Engineer: The target is an acyl carrier protein from Actinomycetes, and the binder is an antibody Fv with a VH and a VL chain, each numbered sequentially.
Target sequence: MTVRDELAALVSAASDGEVSRAEVLAADSLPDIGVTSLTILRLVDAVEDRYGLALDLDADATFLHTLDGLVEHVTARADQR
Starting design: VH: QVQLVQSGAEVKKPGSSVKVSCKASGGIFGIAFISWVRQAPGQGLEWMGWILPVLGTTNYAQKFQGRVIITADESSNTAYMELNSLKSEDTAVYYCAKIVGRVRLGGLRIRLGEFEIWGQGTMVTVSS VL: DIVLTQTPLSLPVSLGDQASISCRSSQSVLHSDGINALHWYLQKPGQSPKLLIYKASNRASGVPDRFSGSGSGTDFTLKISRVEAEDLGVYFCSQSFRPSSITFGAGTKLELK

The two are predicted to dock like this:
């Protein structure tokens, strides 16, 4: 299972399944498919737990807008350990 | 890039209230910690409080507790600061600012950092 | 509340001088993971404050390397290696150690002699 597949599953789980894994994998933008601010906040907890990371909610938190941005952000920080 | 644009200057009478708006563009508004800071003419900076919009969670400086209400509307990406029972010493420029933060929903733990982005400021003059 | 004491309150300089500003905190602002919740801002005349240094020693984006921050716990210093005209204004330190109480120093006015 790829990091992309894992993160898509985490997004879907954070939405309580209201957004499917398939929808996440196909989406250009997470807000556009109904990923809410609350889902994103739950996602941050899940990503921190899964990958042992600390995620700052700063101006660069735009990586949370897209699955690709999330994959890129997580992969870069996992490689630094 | 996150930008914060505030409502225009206001002139108010003592005893009235003022509500200043702060519209955010860029970023994800619901998870942006938005703070209010004021500066009386010729004086320093004074923190008033902050909000995390998605949760509605607020913290207010003790000095303003009971007079300030900070709210947010995710549908318009706008935060508001309302200051009641105005006095002449409330004459100041009011800034909104985005704070860098971390939040853990499990246990609801919050750690704040720096004011990263500031609005342009709103002059509020209280005079009779 | 954590009180921040800045010294000096006024710092007259000539252009090209080195400048040094102190911020002392009444309590430690060092988190257990080694991060200091102490930040520096510059407010130029007629403008909003702008972030210079965050977490004691990190320069914000676009801030020239003539600005440096140092210190930990209770004692912090902002240095400008060679003052330029655009550096004039009021410098504030601020702490964010507890989310329930954010405070600022009184400010240091950097001005021409």
């Amino acid at each position: 299972m790829t990091v992309r597949d894992e993160l898509a599953a985490l997004v879907s789980a954070a939405s309580d399944g209201e957004v499917s894994r398939a929808e996440v994998l196909a989406a250009d933008s997470l807000p556009d498919i109904g990923v809410t601010s609350l889902t994103i906040l739950r996602l941050v907890d899940a990503v921190e737990d899964r990958y042992g990371l600390a995620l700052d909610l700063d101006a660069d938190a735009t990586f949370l807008h897209t699955l690709d941005g999330l994959v890129e952000h997580v992969t870069a920080r996992a490689d630094q350990r | 890039q996150v930008q914060l644009v505030q409502s225009g200057a206001e002139v108010k009478k003592p005893g009235s209230s003022v509500k200043v708006s702060c519209k955010a563009s860029g970023g994800i508004f619901g998870i942006a910690f938005i703070s209010w800071v004021r500066q009386a003419p010729g004086q320093g900076l004074e923190w008033m409080g902050w909000i995390l919009p998605v949760l509605g969670t607020t913290n207010y400086a003790q000095k303003f507790q009971g007079r300030v209400i900070i709210t947010a509307d995710e549908s318009s990406n706008t935060a508001y600061m309302e200051l009641n029972s105005l006095k002449s010493e409330d004459t100041a420029v009011y800034y909104c600012a985005k704070i860098v933060g971390r939040v853990r929903l499990g246990g609801l733990r919050i750690r704040l950092g720096e004011f990263e982005i500031w609005g342009q400021g709103t002059m509020v003059t209280v005079s009779s | 509340d954590i009180v921040l004491t800045q010294t000096p309150l006024s710092l007259p300089v000539s252009l090209g001088d080195q400048a040094s500003i102190s911020c002392r905190s009444s309590q430690s602002v060092l988190h257990s993971d080694g991060i200091n919740a102490l930040h520096w801002y510059l407010q130029k005349p007629g403008q909003s404050p702008k972030l210079l240094i965050y977490k004691a020693s990190n320069r914000a984006s676009g801030v020239p390397d003539r600005f440096s921050g140092s210190g930990s716990g209770t004692d912090f210093t902002l240095k400008i290696s060679r003052v330029e005209a655009e550096d004039l204004g009021v410098y504030f330190c601020s702490q964010s150690f507890r989310p329930s109480s954010i405070t600022f120093g009184a400010g240091t006015k950097l001005e021409l002699k």
The structures and binding outcomes here are all computed, the outcomes being estimated from predicted interface scores, and none has been measured.

The first mutant is V54N + L105K, both in VH. Val54, in CDR-H2, rests on the target's Ser37 and Leu38. Leu105, in CDR-H3, covers Leu41 and Arg42, and its backbone hydrogen-bonds to Asp45. Would you label this a gain, a loss or neutral for binding?

Analyst: Loss, and a large one by prediction. Asn54 hydrogen-bonds to the backbone of Ser37 and still touches Leu38, but Lys105 keeps only its backbone bond. A likely reason is that lysine's charged chain is a poor substitute for leucine beside Leu41. The pair doesn't isolate either mutation, and the template stays as it was.

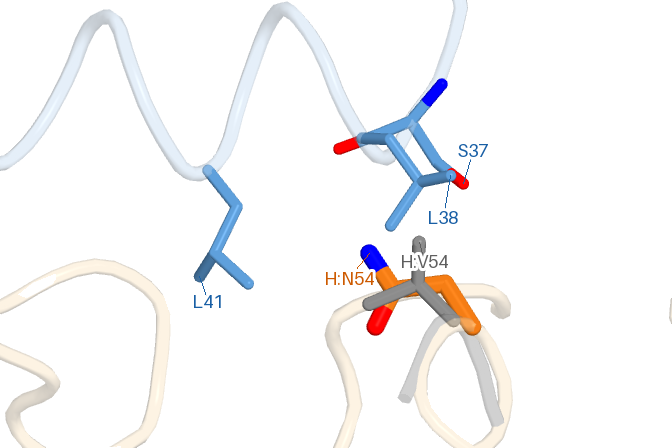
Close-up of VH V54N, with the old side chain in gray, the new one in orange and the target's Ser37, Leu38 and Leu41 in blue. Here and below, any dashes link polar atoms that lie close in one sampled model; a bond that most other predictions lack is treated as absent in the text.

Engineer: Next is F33W + V103F in VH. Phe33, in CDR-H1, only grazes the target's Leu57, while Val103, in CDR-H3, sits against Leu41. Does the binder attach better than before?

Analyst: No, it is predicted to attach less well, by a plain margin. Trp33 now lies firmly against Leu57, and Phe103 stays on Leu41. The listed contacts are kept or improved, so they don't explain the loss. The template is unchanged.

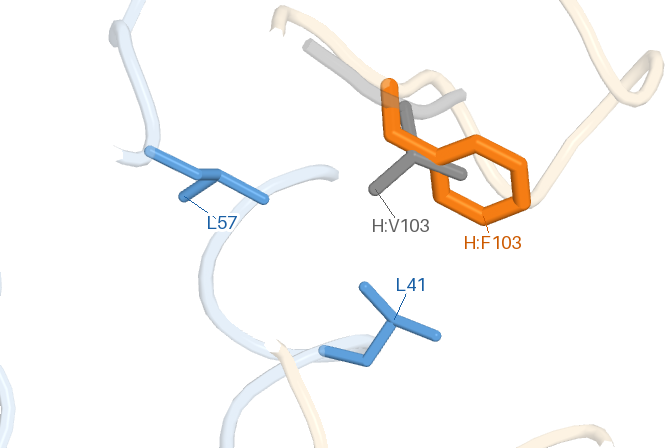
Close-up of VH V103F beside the target's Leu41 and Leu57.

Engineer: Now V54A + L55F, neighbours in CDR-H2 of VH. Val54 touches the target's Ser37 and Leu38, and Leu55 touches Leu41. Is binding better or worse than the template's?

Analyst: Worse, plainly so in the prediction. Ala54 keeps Ser37 but gives up Leu38, and Phe55 moves from Leu41 to Leu38. Elsewhere, VH Lys98 loses its contacts with Leu57 and Asp58. Perhaps the bulkier phenylalanine fits poorly here, but the two mutations can't be separated. Neither is carried forward.

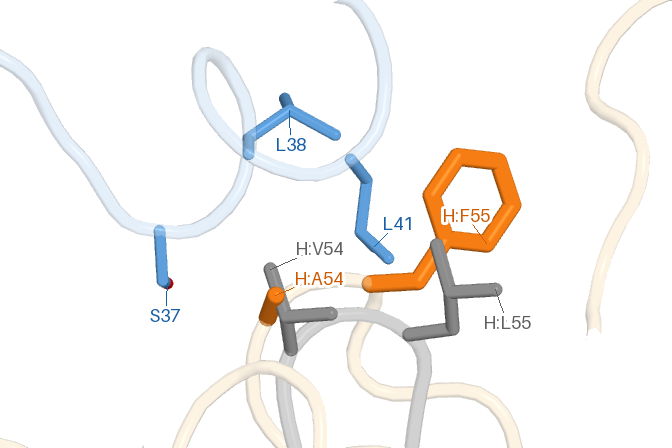
Close-up of VH V54A + L55F with the target's Ser37, Leu38 and Leu41.

Engineer: Suppose the template acquires I28L + V54A + V100T + E116Y, all in VH. Ile28, in CDR-H1, lies on the target's Ile40, Leu64 and His65, and Val54 on Ser37 and Leu38. In CDR-H3, Val100 touches Asp56 and Asp58. Glu116 touches Asp58 and Ala59 and hydrogen-bonds to Ala59's backbone, but its negative charge sits close to that of Asp58. Which direction would binding move?

Analyst: Upward, most likely, by a plain margin. Leu28 keeps all three contacts, Ala54 touches Ser37 and Leu41, Thr100 keeps Asp58, and Tyr116 rests on Ala59. One plausible contribution is the removal of a negative charge beside Asp58, though nothing here isolates it. All four mutations enter the template.

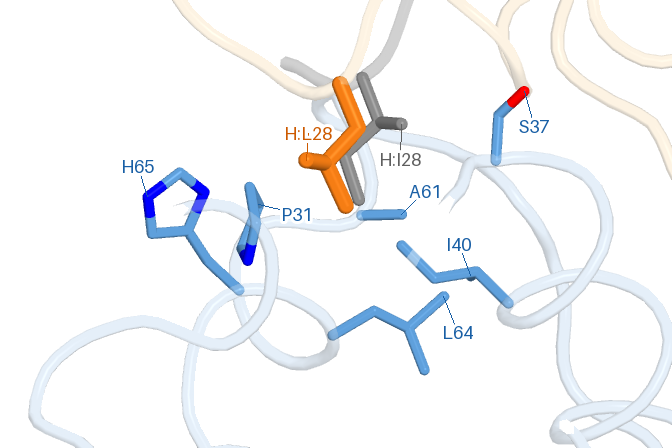
Close-up of VH I28L with the target's Pro31, Ser37, Ile40, Ala61, Leu64 and His65.

Engineer: On that new template, consider A54H + L55V + R102K + R104H in VH. Ala54 touches the target's Ser37 and Leu41, and Leu55 touches Leu41. In CDR-H3, Arg102 lies on Ala54 and Asp56 and forms a salt bridge with Asp56. Arg104 forms salt bridges with Asp45, Glu48 and Asp49, and hydrogen-bonds to Asp45's backbone. What is the impact on binding strength?

Analyst: Predicted binding strength decreases, by a large margin. The model can't place this mutant reliably, so there are no new contacts to read. Histidine carries much less positive charge than arginine at neutral pH, so R104H probably weakens the pairing with three acidic residues. The other three mutations remain untested on their own, and the template stands.

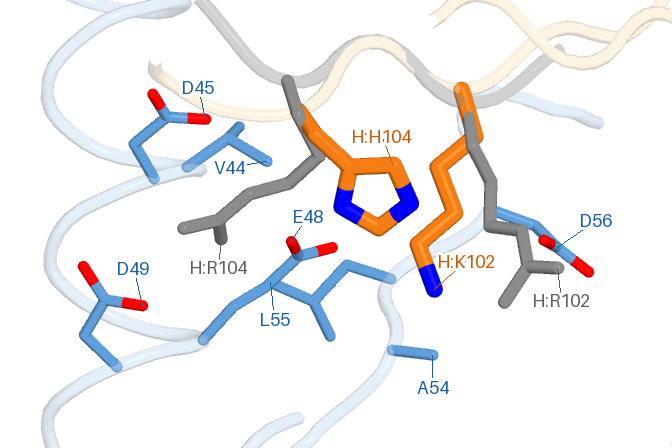
Close-up of VH R102K + R104H, laid onto the earlier design's pose, with the target's Val44, Asp45, Glu48, Asp49, Ala54, Leu55 and Asp56.

Engineer: R104E + L105P, both in CDR-H3 of VH. Arg104 has the acidic contacts just described. Leu105 covers the target's Leu41, Arg42 and Asp45, and its backbone hydrogen-bonds to Asp45. Gain, loss or neutral?

Analyst: Loss, predicted to be large, again without a dependable pose. Glu104 would set a negative charge among Asp45, Glu48 and Asp49, which should repel. Proline also lacks the backbone N–H of other residues, but the shares can't be divided. The template is retained.

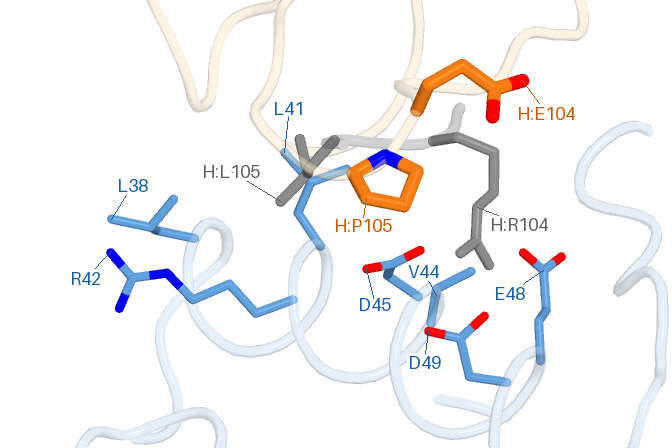
Close-up of VH R104E + L105P with the target's Leu38, Leu41, Arg42, Val44, Asp45, Glu48 and Asp49.

Engineer: L28I + I31H, in CDR-H1 of VH. Leu28 lies on the target's Ile40, Leu64 and His65, and Ile31 on Ser37, Ile40 and Leu41. Does this mutant attach better than the template?

Analyst: No, it is predicted to attach much less well. Ile28 now touches Ala61 and His65, while His31 keeps Ile40 and Leu41 but drops Ser37. Arg104 and Leu105 also lose their hydrogen bonds to Asp45. Histidine is more polar than isoleucine, which may suit this greasy patch poorly. Both mutations are dropped.

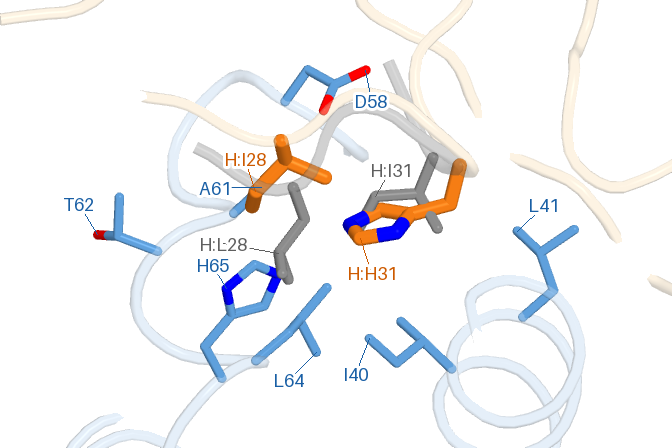
Close-up of VH L28I + I31H with the target's Ile40, Leu41, Asp58, Ala61, Thr62, Leu64 and His65.

Engineer: A54V + Y116K in VH. Ala54 touches the target's Ser37 and Leu41, and Tyr116 rests on Ala59. Better or worse than the template?

Analyst: Worse, by a plain margin in the prediction. Val54 touches Ser37 and Leu38, while Lys116 only brushes Asp58 and Ala59. Lysine's charge ought to suit Asp58, so the lost tyrosine contact with Ala59 may matter more, though A54V could also contribute. Ala54 and Tyr116 stay.

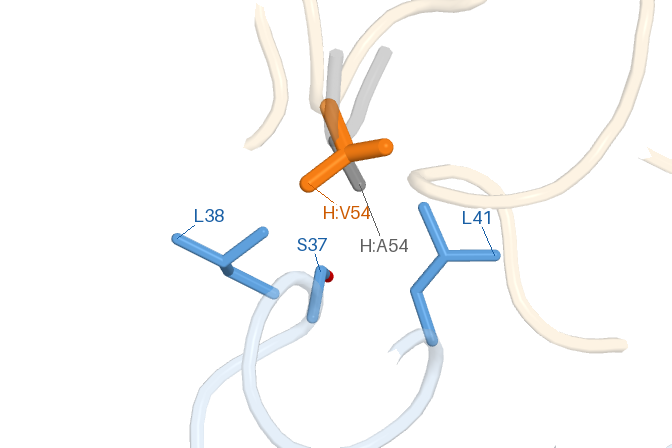
Close-up of VH A54V with the target's Ser37, Leu38 and Leu41.

Engineer: Imagine the template with G27K + I31V + R102L + R104D in VH. Gly27, in CDR-H1, just grazes the target's Asp60. Ile31 lies on Ser37, Ile40 and Leu41, Arg102 pairs with Asp56, and Arg104 pairs with Asp45, Glu48 and Asp49. Where would binding go?

Analyst: Downward, most likely, and far. No reliable pose emerges. The mutant removes two positive charges that face acidic residues, and Asp104 adds a negative one, a probable cause of the loss. G27K and I31V can't be judged from this group. The template holds.

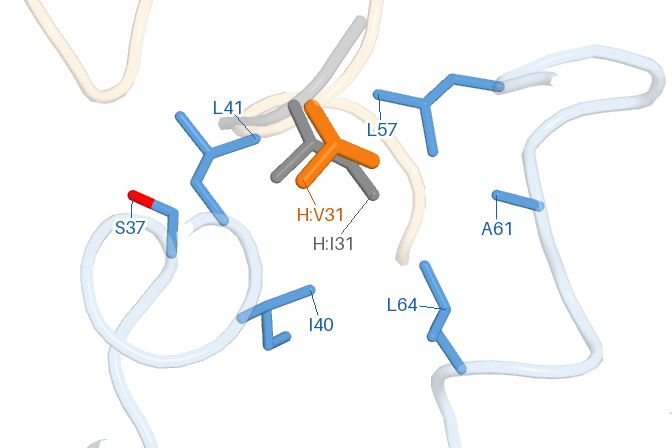
Close-up of VH I31V, laid onto the earlier design's pose, with the target's Ser37, Ile40, Leu41, Leu57, Ala61 and Leu64.

Engineer: L55V + G106A in VH. Leu55, in CDR-H2, touches the target's Leu41. Gly106, in CDR-H3, hydrogen-bonds to Asp45 through its backbone. What happens to binding strength?

Analyst: It increases, plainly, according to the prediction. Val55 merely skims Leu41, and Ala106 keeps the backbone bond. Contacts are, if anything, fewer, so they don't explain the gain. Both mutations join the template.

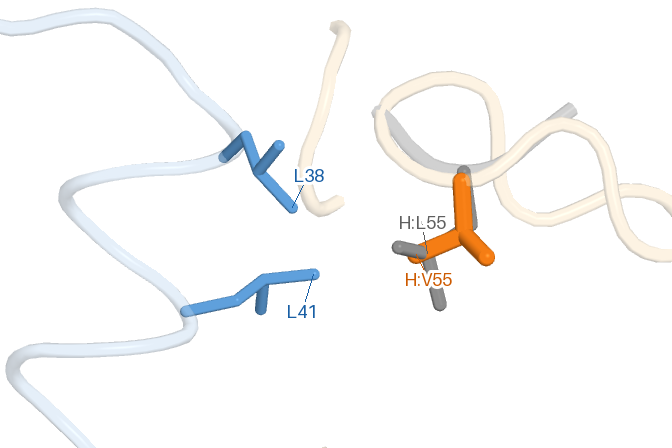
Close-up of VH L55V with the target's Leu38 and Leu41.

Engineer: From there, I31M + T100N + R104G + A106G in VH. Ile31 touches the target's Ser37, Ile40, Leu41 and Leu57, and Thr100 touches Asp58. Arg104 holds its acidic cluster, and Ala106 has its backbone bond to Asp45. How would you label it?

Analyst: Loss, a large one by prediction, with no trustworthy pose. Glycine has no side chain to replace Arg104's charge, which probably hurts. The other three mutations can't be assessed separately, and the template is kept.

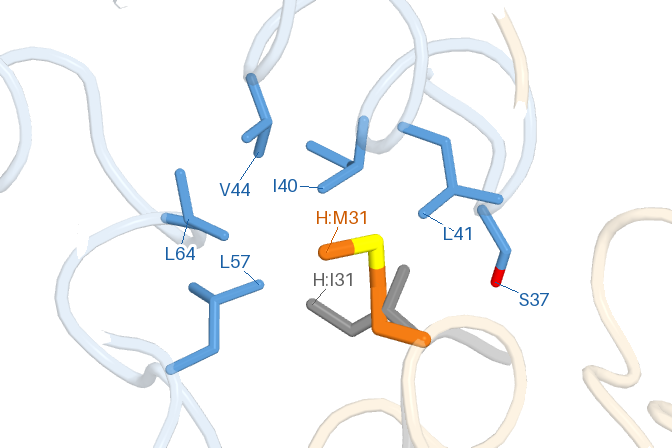
Close-up of VH I31M with the target's Ser37, Ile40, Leu41, Val44, Leu57 and Leu64.

Engineer: E114Q in CDR-H3 of VH + A56V in CDR-L2 of VL. Neither original residue has a steady contact with the target. Does the mutant attach better?

Analyst: No, about as before in the prediction. Gln114 and VL Val56 make no steady contact either, which fits the flat result. The template keeps its original residues.

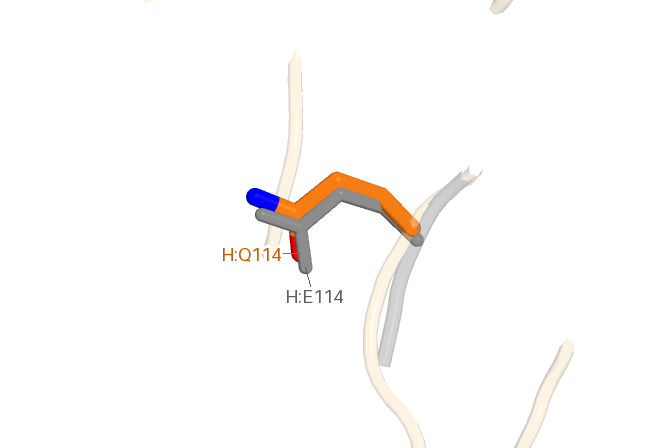
Close-up of VH E114Q, with no target residue near enough to be drawn.

Engineer: L52F + R104H in VH. Leu52, in CDR-H2, grazes the target's Leu41, and Arg104 bridges to Asp45, Glu48 and Asp49. Does that leave binding better or worse?

Analyst: Worse, and by a wide predicted margin. Phe52 settles onto Leu41, but His104 only skims Asp45 and Glu48, and its salt bridges are gone. The weaker positive charge is the likelier cause, though L52F came with it. Neither is adopted.

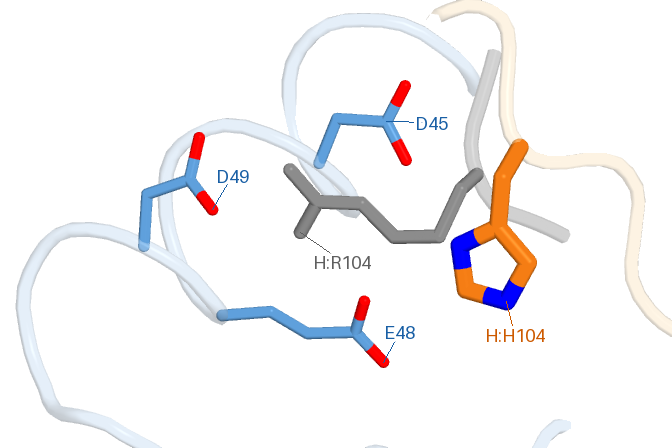
Close-up of VH R104H with the target's Asp45, Glu48 and Asp49.

Engineer: Say the template takes on T100G + L105V, both in CDR-H3 of VH. Thr100 touches the target's Asp58. Leu105 covers Leu38, Leu41 and Arg42, with its backbone bonded to Asp45. Which way does binding move?

Analyst: Upward, most likely, by a plain margin. Gly100 just brushes Leu57 and Asp58. Val105 covers Leu41, Arg42 and Asp45 and keeps the backbone bond. Valine preserves the nonpolar character at 105, but the contacts don't show why the pair improves on its parent. Both are carried forward.

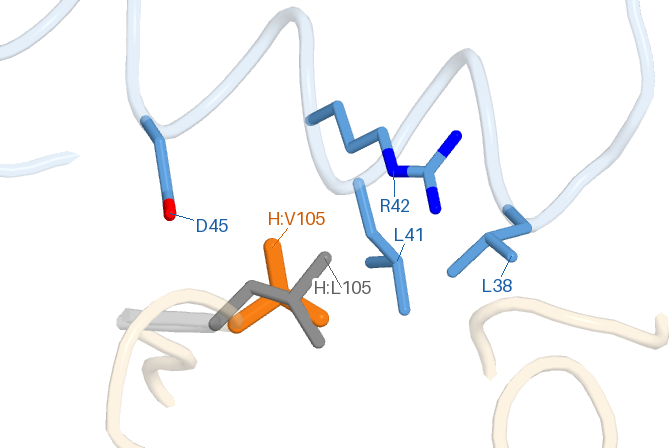
Close-up of VH L105V with the target's Leu38, Leu41, Arg42 and Asp45.

Engineer: L28G + I99L + G101M + R102L in VH. Leu28 lies on the target's Ile40, Leu64 and His65, and Ile99, in CDR-H3, grazes Leu57. Gly101 and Leu57 bond backbone to backbone, and Arg102 pairs with Asp56. What is the impact on binding strength?

Analyst: It decreases, with a large predicted loss and no dependable pose. L28G removes a nonpolar side chain and R102L a positive charge, and either could plausibly hurt. Nothing separates the four, so the template remains.

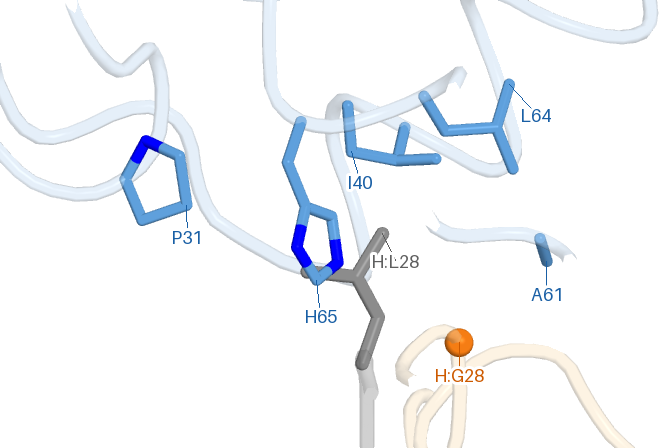
Close-up of VH L28G with the target's Pro31, Ile40, Ala61, Leu64 and His65.

Engineer: I31V + A54V + I99L in VH, + D33N in CDR-L1 of VL. Ile31 touches the target's Ser37, Ile40 and Leu41, Ala54 touches Ser37 and Leu41, and Ile99 grazes Leu57. VL Asp33 has no steady contact. Gain, loss or neutral?

Analyst: Loss, predicted to be large. Val31 keeps its three contacts, and Val54 adds Leu38. Leu99 loses its touch on Leu57, and VL Asn33 still contacts nothing steadily. Nearby, Leu28 comes off Ile40 and Leu52 off Leu41. These shifts don't account clearly for so large a drop. The template stays put.

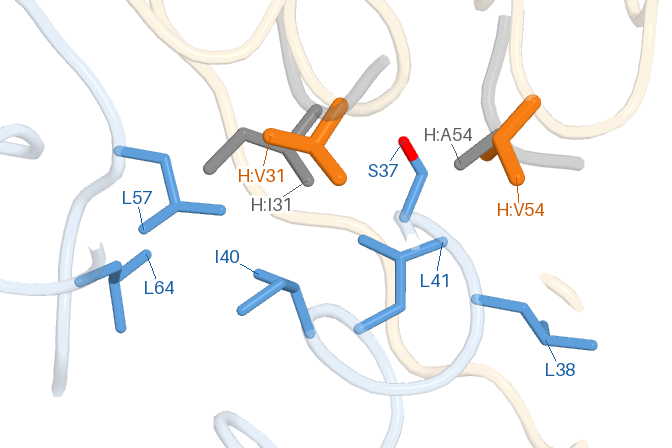
Close-up of VH I31V + A54V with the target's Ser37, Leu38, Ile40, Leu41, Leu57 and Leu64.

Engineer: R102I + V105Q in CDR-H3 of VH. Arg102 forms a salt bridge with the target's Asp56. Val105 covers Leu41, Arg42 and Asp45, with its backbone bonded to Asp45. Does the binder attach better?

Analyst: No, much less well, by prediction. Ile102 only grazes Leu55 and Asp56, and Gln105 keeps nothing but the backbone bond. Losing the charge opposite Asp56 is a likely factor, and polar glutamine may also suit Leu41 poorly. Neither mutation is kept.

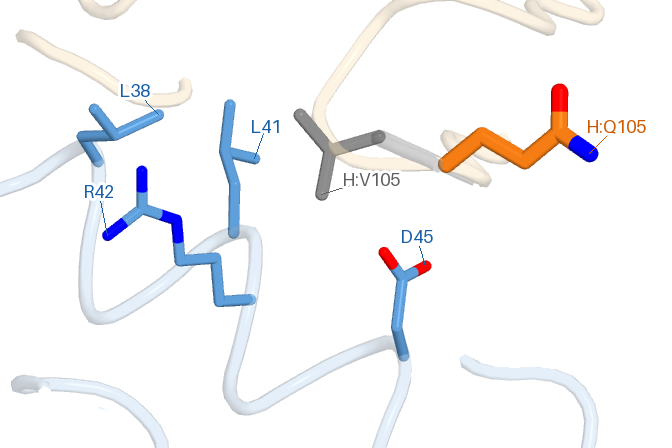
Close-up of VH V105Q with the target's Leu38, Leu41, Arg42 and Asp45.

Engineer: Which design is the overall best, then?

Analyst: The one that came from T100G + L105V. Against the start it carries I28L, V54A, L55V, V100G, L105V, G106A and E116Y, all in VH, and it is predicted to bind far better.
Final design: VH: QVQLVQSGAEVKKPGSSVKVSCKASGGLFGIAFISWVRQAPGQGLEWMGWILPAVGTTNYAQKFQGRVIITADESSNTAYMELNSLKSEDTAVYYCAKIGGRVRVAGLRIRLGEFYIWGQGTMVTVSS VL: DIVLTQTPLSLPVSLGDQASISCRSSQSVLHSDGINALHWYLQKPGQSPKLLIYKASNRASGVPDRFSGSGSGTDFTLKISRVEAEDLGVYFCSQSFRPSSITFGAGTKLELK

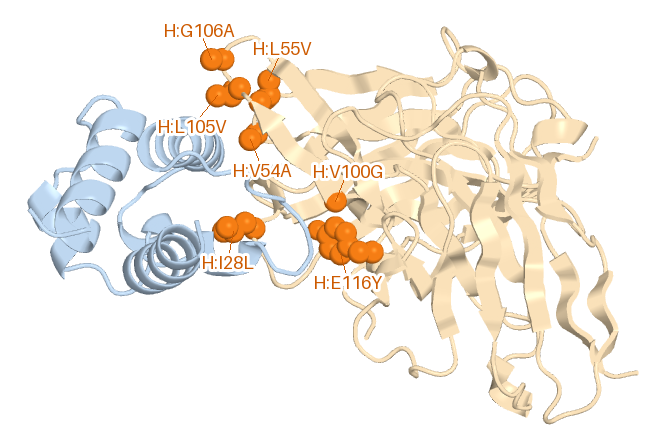
The whole final complex, target in pale blue and binder in pale orange, with the side chains that differ from the start as orange spheres.

Engineer: What does this target want from a binder?

Analyst: The predictions favor positive charge against its acidic residues. VH Arg104 faces Asp45, Glu48 and Asp49, and every mutant that replaced it, with His, Glu, Asp or Gly, lost heavily. VH Arg102 faces Asp56, and its replacements also lost heavily. Both arginines are worth keeping, though each loss came with other mutations.

Around Leu41 and Ile40, they favor nonpolar side chains of modest size. At VH 105, Leu and Val serve, while mutants with Lys, Gln or Pro fell far behind. Ile31 is best left alone, since mutants with His, Val or Met all lost, always in company. Leu28 suits its place beside Leu64 and His65. Ala54 and Val55 belong to the best design, but neither was tested alone, and larger residues there gave mixed or poor results.

At VH 116, the tyrosine mutant gained and the lysine one lost, so an uncharged aromatic on Ala59 looks preferable to a charge. Small residues are favored at VH 100 and 106, for reasons the contacts leave open. Above all, avoid acidic side chains facing the target's acidic cluster, and polar ones over Leu41.